The target is S-phase kinase-associated protein 1 from Diptera.

Target sequence: MPSIKLQSSDGEIFDTDIQVAERFGIIKSLLGDCPEDDENAPVPLPKVNSTILRKVLSWAQHHKDDVEPTEDDDNKDTDEISSWDADFLKVDKSILFGIIAAANYLEIKELLELTCQAVANMIKGKTPQEIRNIFNIRDESTFTRSEEEQA

Starting binder sequence: NSEEERRERRRRLIRAAMDALERLIEALRNGDEDIDPVEEKLEELKDYADDEELVRIIKYAITIIRKGSNKRARERAIALLVFLLYIFQ

Predicted complex (target, then binder):
């Protein structure tokens, strides 16, 4: 069973089935080149820590046998999330946004769409002020109340 | 200096992203079909981005908005703007 070593930003090595890793657009592009003789050399993923990479790999493992999305999926009126994906998304907001960042960096379109829909569901019907409160988003024009001004 | 320039660039990016968020939420609430002002703000946001992943997310948001007369597409674009704002604090 062919595998590839993925190295997180914090140095953890993940032995990953090629079929799972090929779900990552950057890995699929990498493997489109000739395979290197040094198959033991890890592929560094400097923008994804081990916590997030473990989550992403668990999702990719679960979905490895999924049929690719059809070409007409842009007009689907579905905001339904499967029960497995819903459980996968029961994480702190910081982890959720970490997964979004990882999906974008690794070029995992299906995961990016899933996680964006999860955020969209959380903000549905909210005002911009409510959204800022939910996600602790501050206006940078009032930069973080300079520590010099603390008493 | 380059650190102060980077900090100011980030602030402008945050202001542009917040403005785009507010415009898009308002357009969705009103059923407004004219999203050209949102698209223009997103193109401006791209000019402030100094990171390939950031540019990719912004381009994706623009693509969604151009294709999306539907409510789902606009909600996903709002989610991408929320993501951008979250990571720039």
């Amino acid at each position: 069973m062919p595998s590839i070593k993925l190295q997180s930003s914090d140095g953890e090595i993940f032995d990953t089935d090629i079929q799972v890793a090929e779900r990552f657009g950057i890995i699929k592009s990498l493997l489109g080149d000739c395979p290197e003789d040094d198959e033991n050399a890890p592929v560094p993923l400097p923008k994804v820590n081990s916590t997030i990479l473990r989550k992403v790999l668990s999702w990719a493992q679960h979905h490895k046998d999924d049929v690719e999305p059809t070409e007409d999926d842009d007009n689907k009126d579905t905001d339904e999330i499967s029960s497995w994906d819903a459980d996968f998304l029961k994480v702190d907001k910081s982890i959720l946004f970490g997964i979004i960042a990882a999906a974008n960096y690794l070029e995992i379109k299906e995961l990016l769409e899933l996680t964006c829909q999860a955020v969209a569901n959380m903000i549905k019907g909210k005002t911009p002020q409510e959204i800022r409160n939910i996600f602790n988003i501050r206006d940078e024009s009032t930069f973080t109340r300079s520590e010099e001004e603390q008493a | 200096n380059s650190e102060e320039e980077r900090r100011e660039r980030r602030r402008r990016l945050i202001r542009a992203a917040m403005d785009a968020l507010e415009r898009l939420i308002e357009a969705l609430r009103n059923g407004d079909e004219d999203i050209d002002p949102v698209e223009e703000k997103l193109e401006e946001l791209k000019d402030y981005a100094d990171d390939e992943e950031l540019v990719r997310i912004i381009k994706y948001a623009i693509t969604i908005i151009r294709k999306g007369s539907n409510k789902r597409a606009r909600e996903r674009a709002i989610a991408l703007l929320v993501f951008l704002l979250y990571i720039f604090q």

All structures and binding outcomes here are computed predictions of interface quality, and none has been tested by experiment.

## Variant 1: position 82

Changing Val82 to Tyr, in the binder's helix 4, reduces predicted affinity for the target. The valine rests against the target's Ile131 and Phe135. Tyrosine keeps both and reaches Ile123, while binder Tyr86 picks up Phe135. In helix 1, however, Met18 and Glu22 lose the target's Arg132 and Pro128. The larger ring may be wedging that helix away, so the starting design remains the current lead.

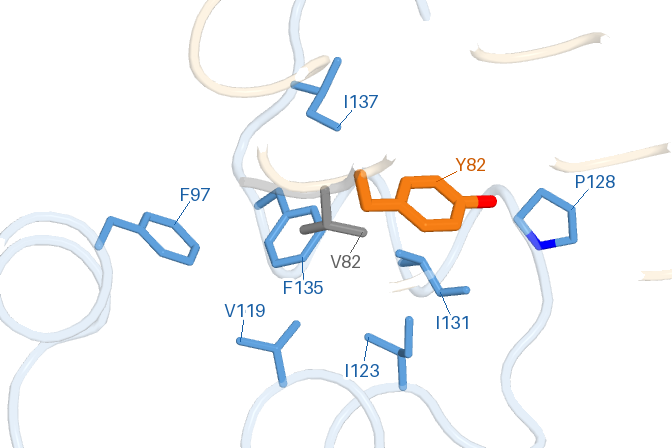
Val82 to Tyr near the target's Ile123, Ile131 and Phe135, with the old side chain gray, the new one orange and target residues blue. In every panel, a dashed line is a polar contact in that particular model; a bond that most other predictions lack is treated as absent in the text.

## Variant 2: position 22

Once Glu22 to Val is introduced in helix 1, the modelled binding is neither tighter nor weaker. Both side chains lie against the target's Pro128, a contact that apparently needs only some aliphatic carbon. Glu22 stays.

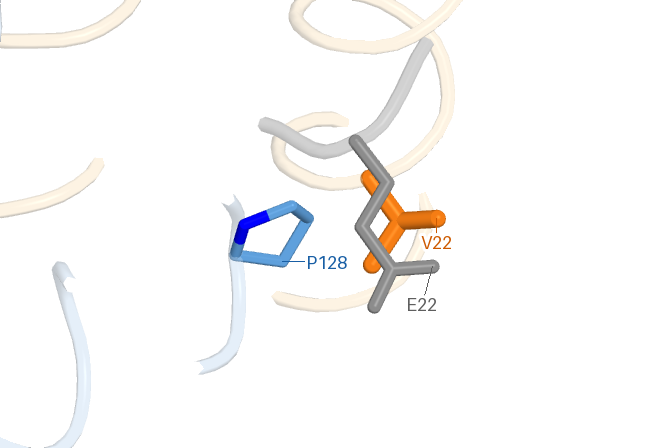
Glu22 to Val beside the target's Pro128.

## Variant 3: positions 11, 29, 57 and 79

Relative to the current lead, Arg11 to Phe, Arg29 to Gln, Ile57 to Thr and Ala79 to Phe together greatly weaken the predicted association. The binder can no longer be placed reliably on the target.

Both helix 1 arginines only graze the target, whereas Ile57 in helix 3 leans on its Asn104, and Ala79 in helix 4 nestles among its Cys116, Val119 and Ala120. A phenyl ring in place of that methyl is the likeliest source of a clash, though the four changes cannot be separated. None is kept.

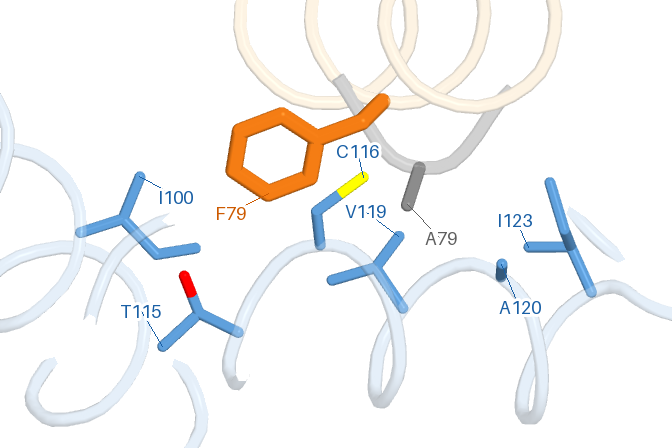
Ala79 to Phe among the target's Cys116, Val119 and Ala120.

## Variant 4: position 63

Thr63 to Ser, in helix 3, comes out equivalent to the current lead in the prediction. Neither residue makes a lasting contact with the target. Binder Arg11 and Arg15 gain salt bridges to the target's Glu147 and Glu140, but these distant additions bring no evident benefit. Thr63 is retained.

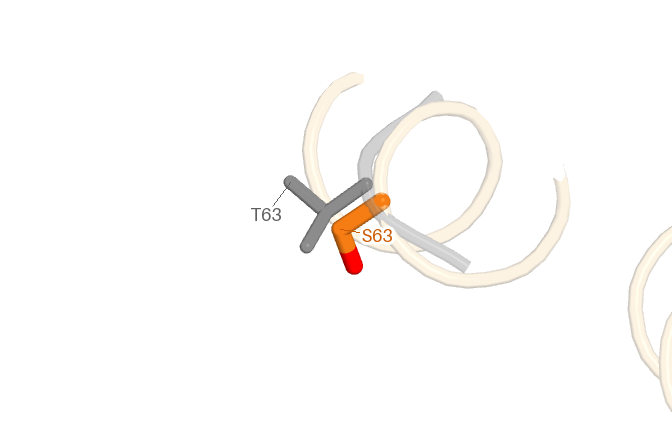
Thr63 to Ser, with no target residue close enough to be drawn.

## Variant 5: position 18

Changing Met18 to Asn, in helix 1, enhances predicted affinity. Methionine simply lies against the target's Arg132, whereas asparagine hydrogen bonds to it. An amide oxygen is a natural partner for a guanidinium group, which plausibly explains the gain. Binder Ile57 also picks up the target's Leu112. This variant becomes the current lead.

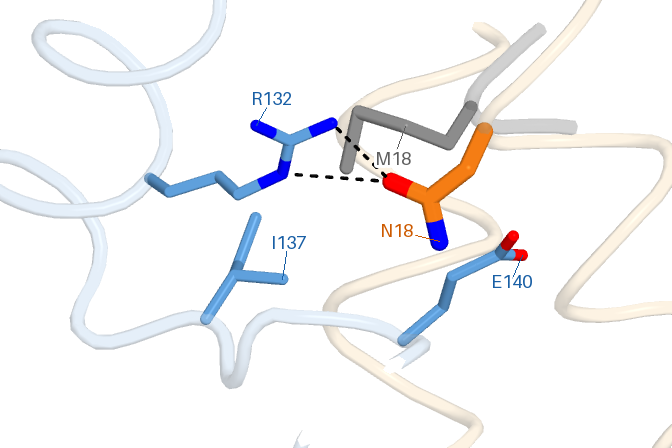
Met18 to Asn near the target's Arg132 and Glu140.

## Variant 6: position 18

With Asn18 changed to Ser, the binder is expected to hold the target about as tightly. The hydroxyl preserves the hydrogen bond to the target's Arg132, suggesting that either small polar group will serve. Binder Glu22 loses its salt bridge to that arginine at no apparent cost. Asn18 stays.

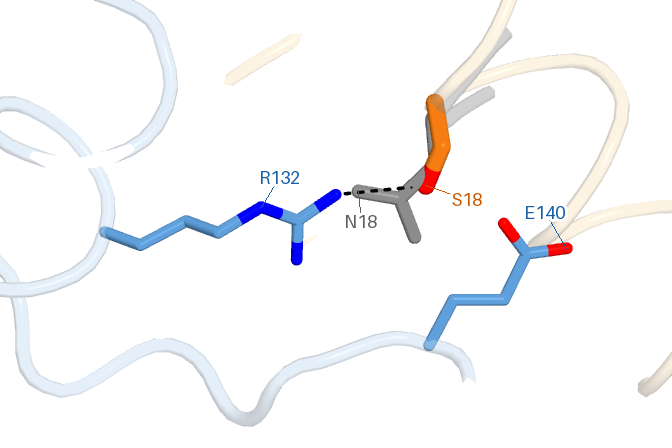
Asn18 to Ser beside the target's Arg132 and Glu140.

## Variant 7: position 83

Phe83 to Leu, in helix 4, sharply weakens the computed association. The ring spans the target's Phe97, Ile100 and Ala101, and leucine reaches only the first two. Binder Ala79, Ile57 and Arg72 also lose contacts, with the target's Ala120, Leu112 and Asp79 respectively. New contacts from binder Ile25 to the target's Ile131, and from binder Asp51 to its Lys47, do not compensate.

Hydrophobicity alone seems insufficient here, and the patch probably needs the ring's size and flat face. Phe83 is kept.

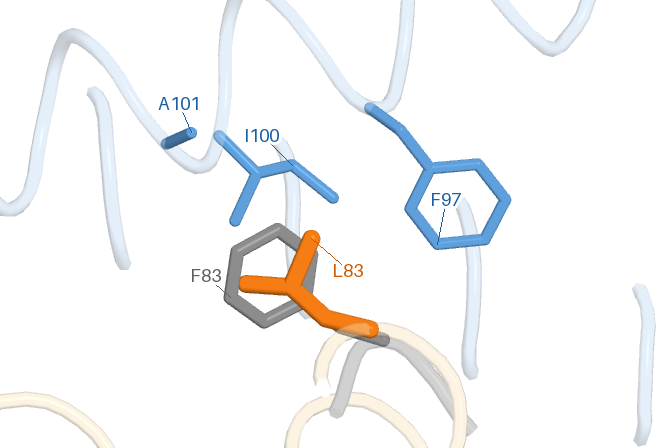
Phe83 to Leu against the target's Phe97, Ile100 and Ala101.

## Variant 8: position 86

Set against the current lead, Tyr86 to Trp in helix 4 is predicted to bind equally well. The indole keeps the contact with the target's Phe97 and extends to Ser94, while binder Arg72 gains a salt bridge to the target's Asp77. There appears to be room for a larger aromatic but little reward for it. Tyr86 remains.

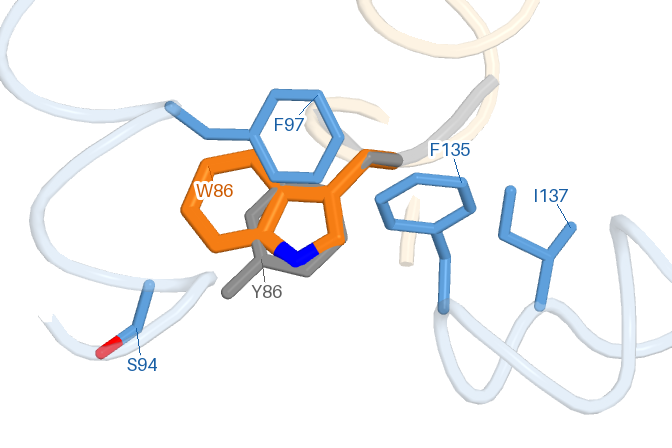
Tyr86 to Trp near the target's Ser94 and Phe97.

## Variant 9: positions 18, 25, 29 and 79

Combining Asn18 to Lys, Ile25 to Val, Arg29 to Pro and Ala79 to Val greatly reduces predicted affinity. Lys18 gives up the target's Arg132, a like charge, and bonds to the backbone of Arg138 instead. Val25 still meets the target's Pro128, while Pro29 loses a marginal contact and may distort helix 1.

Val79 keeps alanine's neighbors, but binder Leu80 next door loses the target's Cys116, and Arg56 and Ile57 in helix 3 also shed contacts. Extra bulk at 79 could be lifting the binder, despite new polar contacts from its Arg72 and Arg76. No single change can be blamed, and all are dropped.

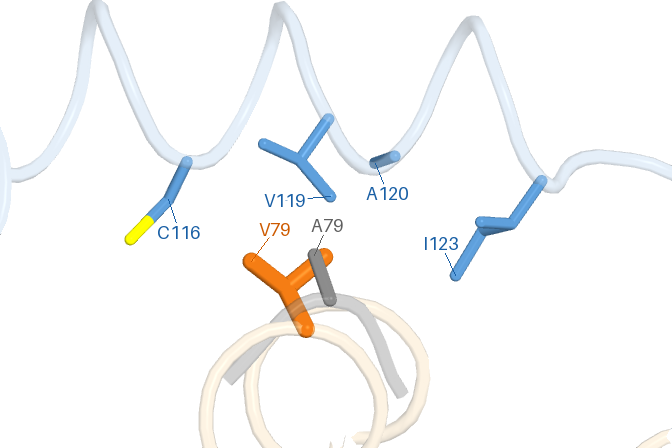
Ala79 to Val among the target's Cys116, Val119 and Ala120.

## Variant 10: positions 18, 22, 83 and 86

Once Asn18 to Ile, Glu22 to Gln, Phe83 to His and Tyr86 to Leu are introduced, the binder is predicted to be far weaker, and no dependable binding arrangement emerges. Isoleucine cannot hydrogen bond to the target's Arg132, and glutamine cannot form a salt bridge with it. Both rings that meet the target's Phe97 are also replaced. Given variant 7, the smaller, more polar histidine at 83 is a strong suspect, though it is not isolated. The current lead stands.

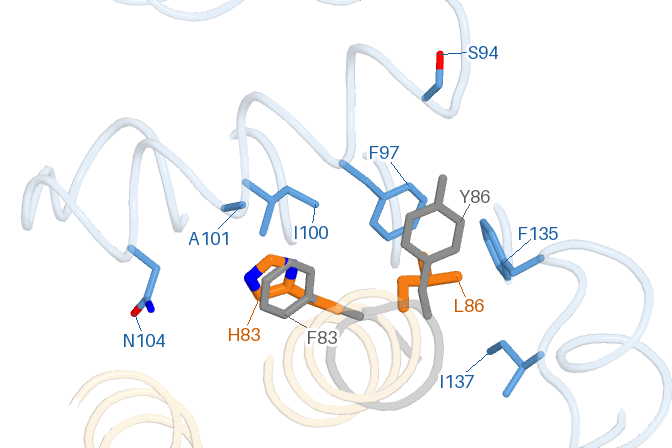
Phe83 to His and Tyr86 to Leu near the target's Phe97, Ile100 and Ala101.

## Variant 11: position 22

Glu22 to Gln on its own leaves the predicted association essentially unaltered. Glutamine forgoes the salt bridge to the target's Arg132 and only brushes Pro128. As in variant 6, that bridge looks dispensable, so this change alone is unlikely to explain variant 10. Glu22 stays.

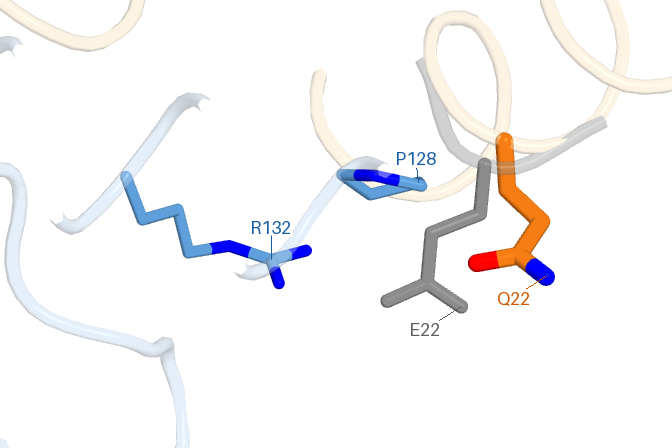
Glu22 to Gln beside the target's Pro128 and Arg132.

## Variant 12: positions 53, 56, 72 and 86

The combination of Glu53 to Gln, Arg56 to Ala, Arg72 to Met and Tyr86 to Arg fares worse than the current lead in predicted binding. In helix 3, Gln53 keeps the backbone hydrogen bond with the target's Asn104 but loses the salt bridge to Lys47. Ala56 is too short to retain arginine's bonds to the target's Glu107 and the Asn104 backbone.

In helix 4, Met72 touches the target's Asp79 without pairing with its charge, while Arg86 stays against Phe97 and bonds to the Phe135 backbone. The collective loss of charge pairing is a reasonable explanation, though binder Ile57 and Val82 lose hydrophobic contacts too. Nothing is carried forward.

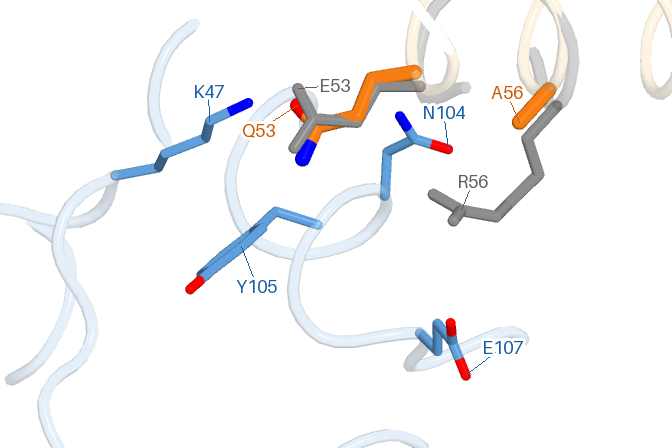
Glu53 to Gln and Arg56 to Ala near the target's Lys47, Asn104 and Glu107.

## Variant 13: position 21

Changing Leu21 to Phe, in helix 1, enhances predicted affinity. Leucine has no consistent contact with the target, but the ring reaches its Pro128, Ile131 and Arg132. It appears to fill unused space, offering a flat surface to the proline and the arginine's stem. That seems to outweigh binder Val82 losing touch with the target's Ile131. This variant is now the current lead.

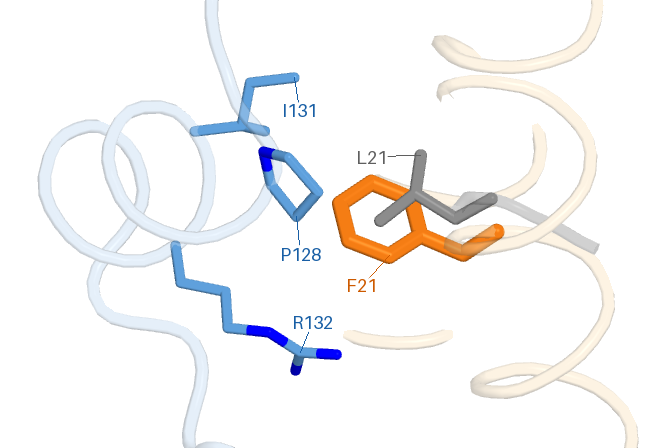
Leu21 to Phe against the target's Pro128, Ile131 and Arg132.

## Variant 14: position 18

With Asn18 changed to Leu, the modelled binding becomes weaker. Leucine still touches the target's Glu140 but cannot hydrogen bond to Arg132. Binder Glu22 and Arg76 also lose contacts with the target's Pro128 and Gln117. Asparagine outperforms both methionine and leucine and is matched by serine, which points to the hydrogen bond as the useful feature. Asn18 is kept.

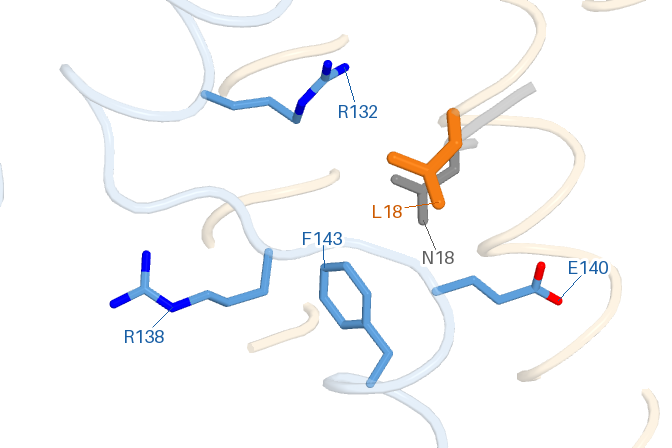
Asn18 to Leu near the target's Arg132 and Glu140.

## Variant 15: positions 11, 53, 56 and 76

Together, Arg11 to Glu, Glu53 to Asp, Arg56 to Gln and Arg76 to Asp greatly weaken the predicted association. Glu11 loses contact with the target's Glu147. Asp53 keeps the salt bridge to its Lys47 but no longer touches Tyr105, and Gln56 hydrogen bonds to its Asn104 while abandoning Glu107. In helix 4, Asp76 only skims the target's Cys116 and Gln117, which the arginine engaged.

Replacing these arginines makes the binder much more negative against a surface bearing Glu107, Glu113 and Glu147, so repulsion may contribute. The individual effects are unresolved, and the set is dropped.

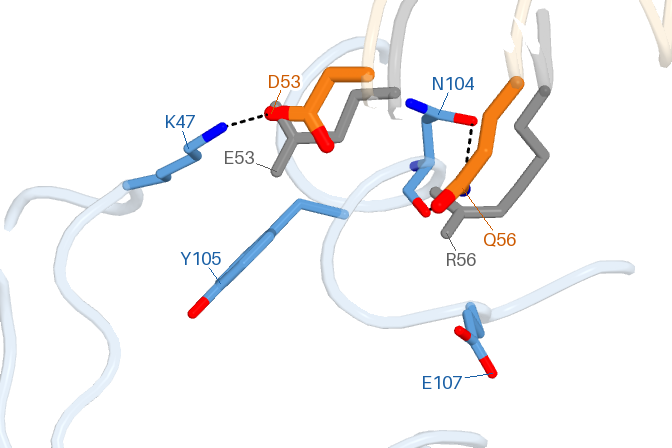
Glu53 to Asp and Arg56 to Gln near the target's Lys47, Asn104 and Glu107.

## Variant 16: positions 30, 53, 75 and 80

Asn30 to Arg, Glu53 to Asp, Glu75 to Leu and Leu80 to Ile jointly improve on the current lead in predicted binding. Position 30, in helix 1, makes no stable target contact before or after. Asp53 preserves the links to the target's Lys47, Asn104 and Tyr105, so it is unlikely to account by itself for variant 15.

In helix 4, Ile80 meets the target's Cys116 as leucine did, while Leu75 keeps the target's Lys124 and adds Ile123. That added hydrophobic contact could explain the gain, even though binder Ile57 and Arg76 lose contacts, but no variant isolates it. All four changes enter the current lead.

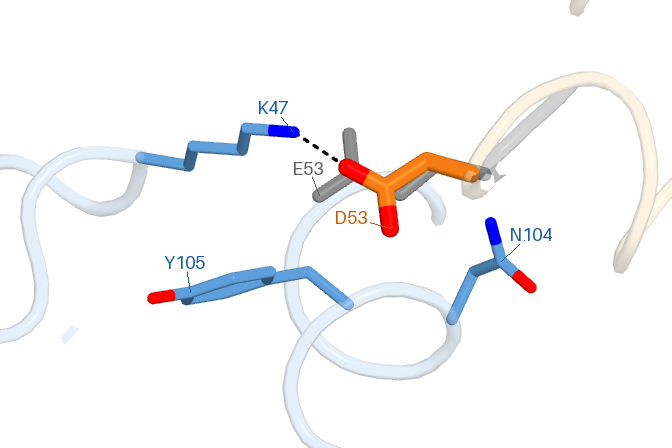
Glu53 to Asp near the target's Lys47, Asn104 and Tyr105.

## Variant 17: position 76

Changing Arg76 to Lys is neutral for predicted affinity. The arginine now only grazes the target, while lysine forms a salt bridge with its Glu113. Binder Val82 gains the target's Val119, but binder Arg72 loses its bridge to the target's Asp79, so the differences may cancel. Arg76 stays.

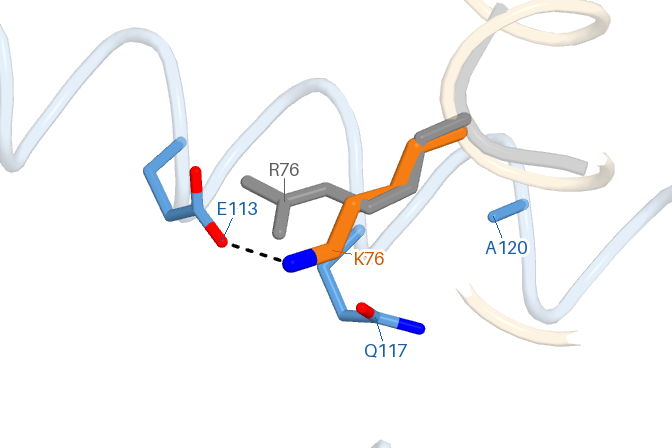
Arg76 to Lys near the target's Glu113, Gln117 and Ala120.

## The resulting design

The best design is variant 16, which carries Met18 to Asn, Leu21 to Phe, Asn30 to Arg, Glu53 to Asp, Glu75 to Leu and Leu80 to Ile. It is predicted to bind far better than the starting design, with a confidently modelled interface.

Final binder sequence: NSEEERRERRRRLIRAANDAFERLIEALRRGDEDIDPVEEKLEELKDYADDEDLVRIIKYAITIIRKGSNKRARLRAIAILVFLLYIFQ

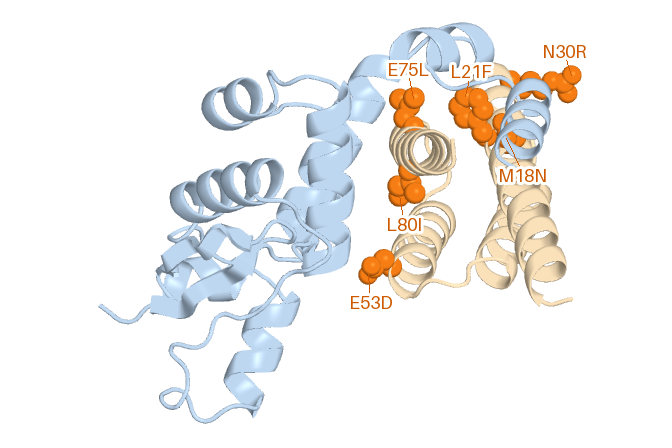
The whole final complex, with the target pale blue, the binder pale orange and side chains that differ from the start as orange spheres.

## What this target wants

The predictions favor a closely fitted hydrophobic face on the binder's helix 4. The clearest requirement is phenylalanine at 83, over the target's Phe97, Ile100 and Ala101. Around it, the best design has aliphatic residues at 75, 78, 80, 82 and 85, and either tyrosine or tryptophan suits 86. Shrinking 83 or placing tyrosine at 82 is disfavored. Alanine is the safest choice at 79, although larger residues were tried only alongside other changes.

On helix 1, the predictions favor phenylalanine at 21 against the target's Pro128, Ile131 and Arg132, and a small hydrogen-bonding residue at 18 for Arg132. Hydrophobic side chains at 18 are best avoided, while position 22 is permissive.

At the polar edge, the favored designs keep an acid at 53 for the target's Lys47, arginine at 56 for its Glu107 and Asn104 backbone, and basic residues at 72 and 76. Removing or reversing several of these charges at once is disfavored, yet an extra peripheral salt bridge does not by itself promise better predicted binding.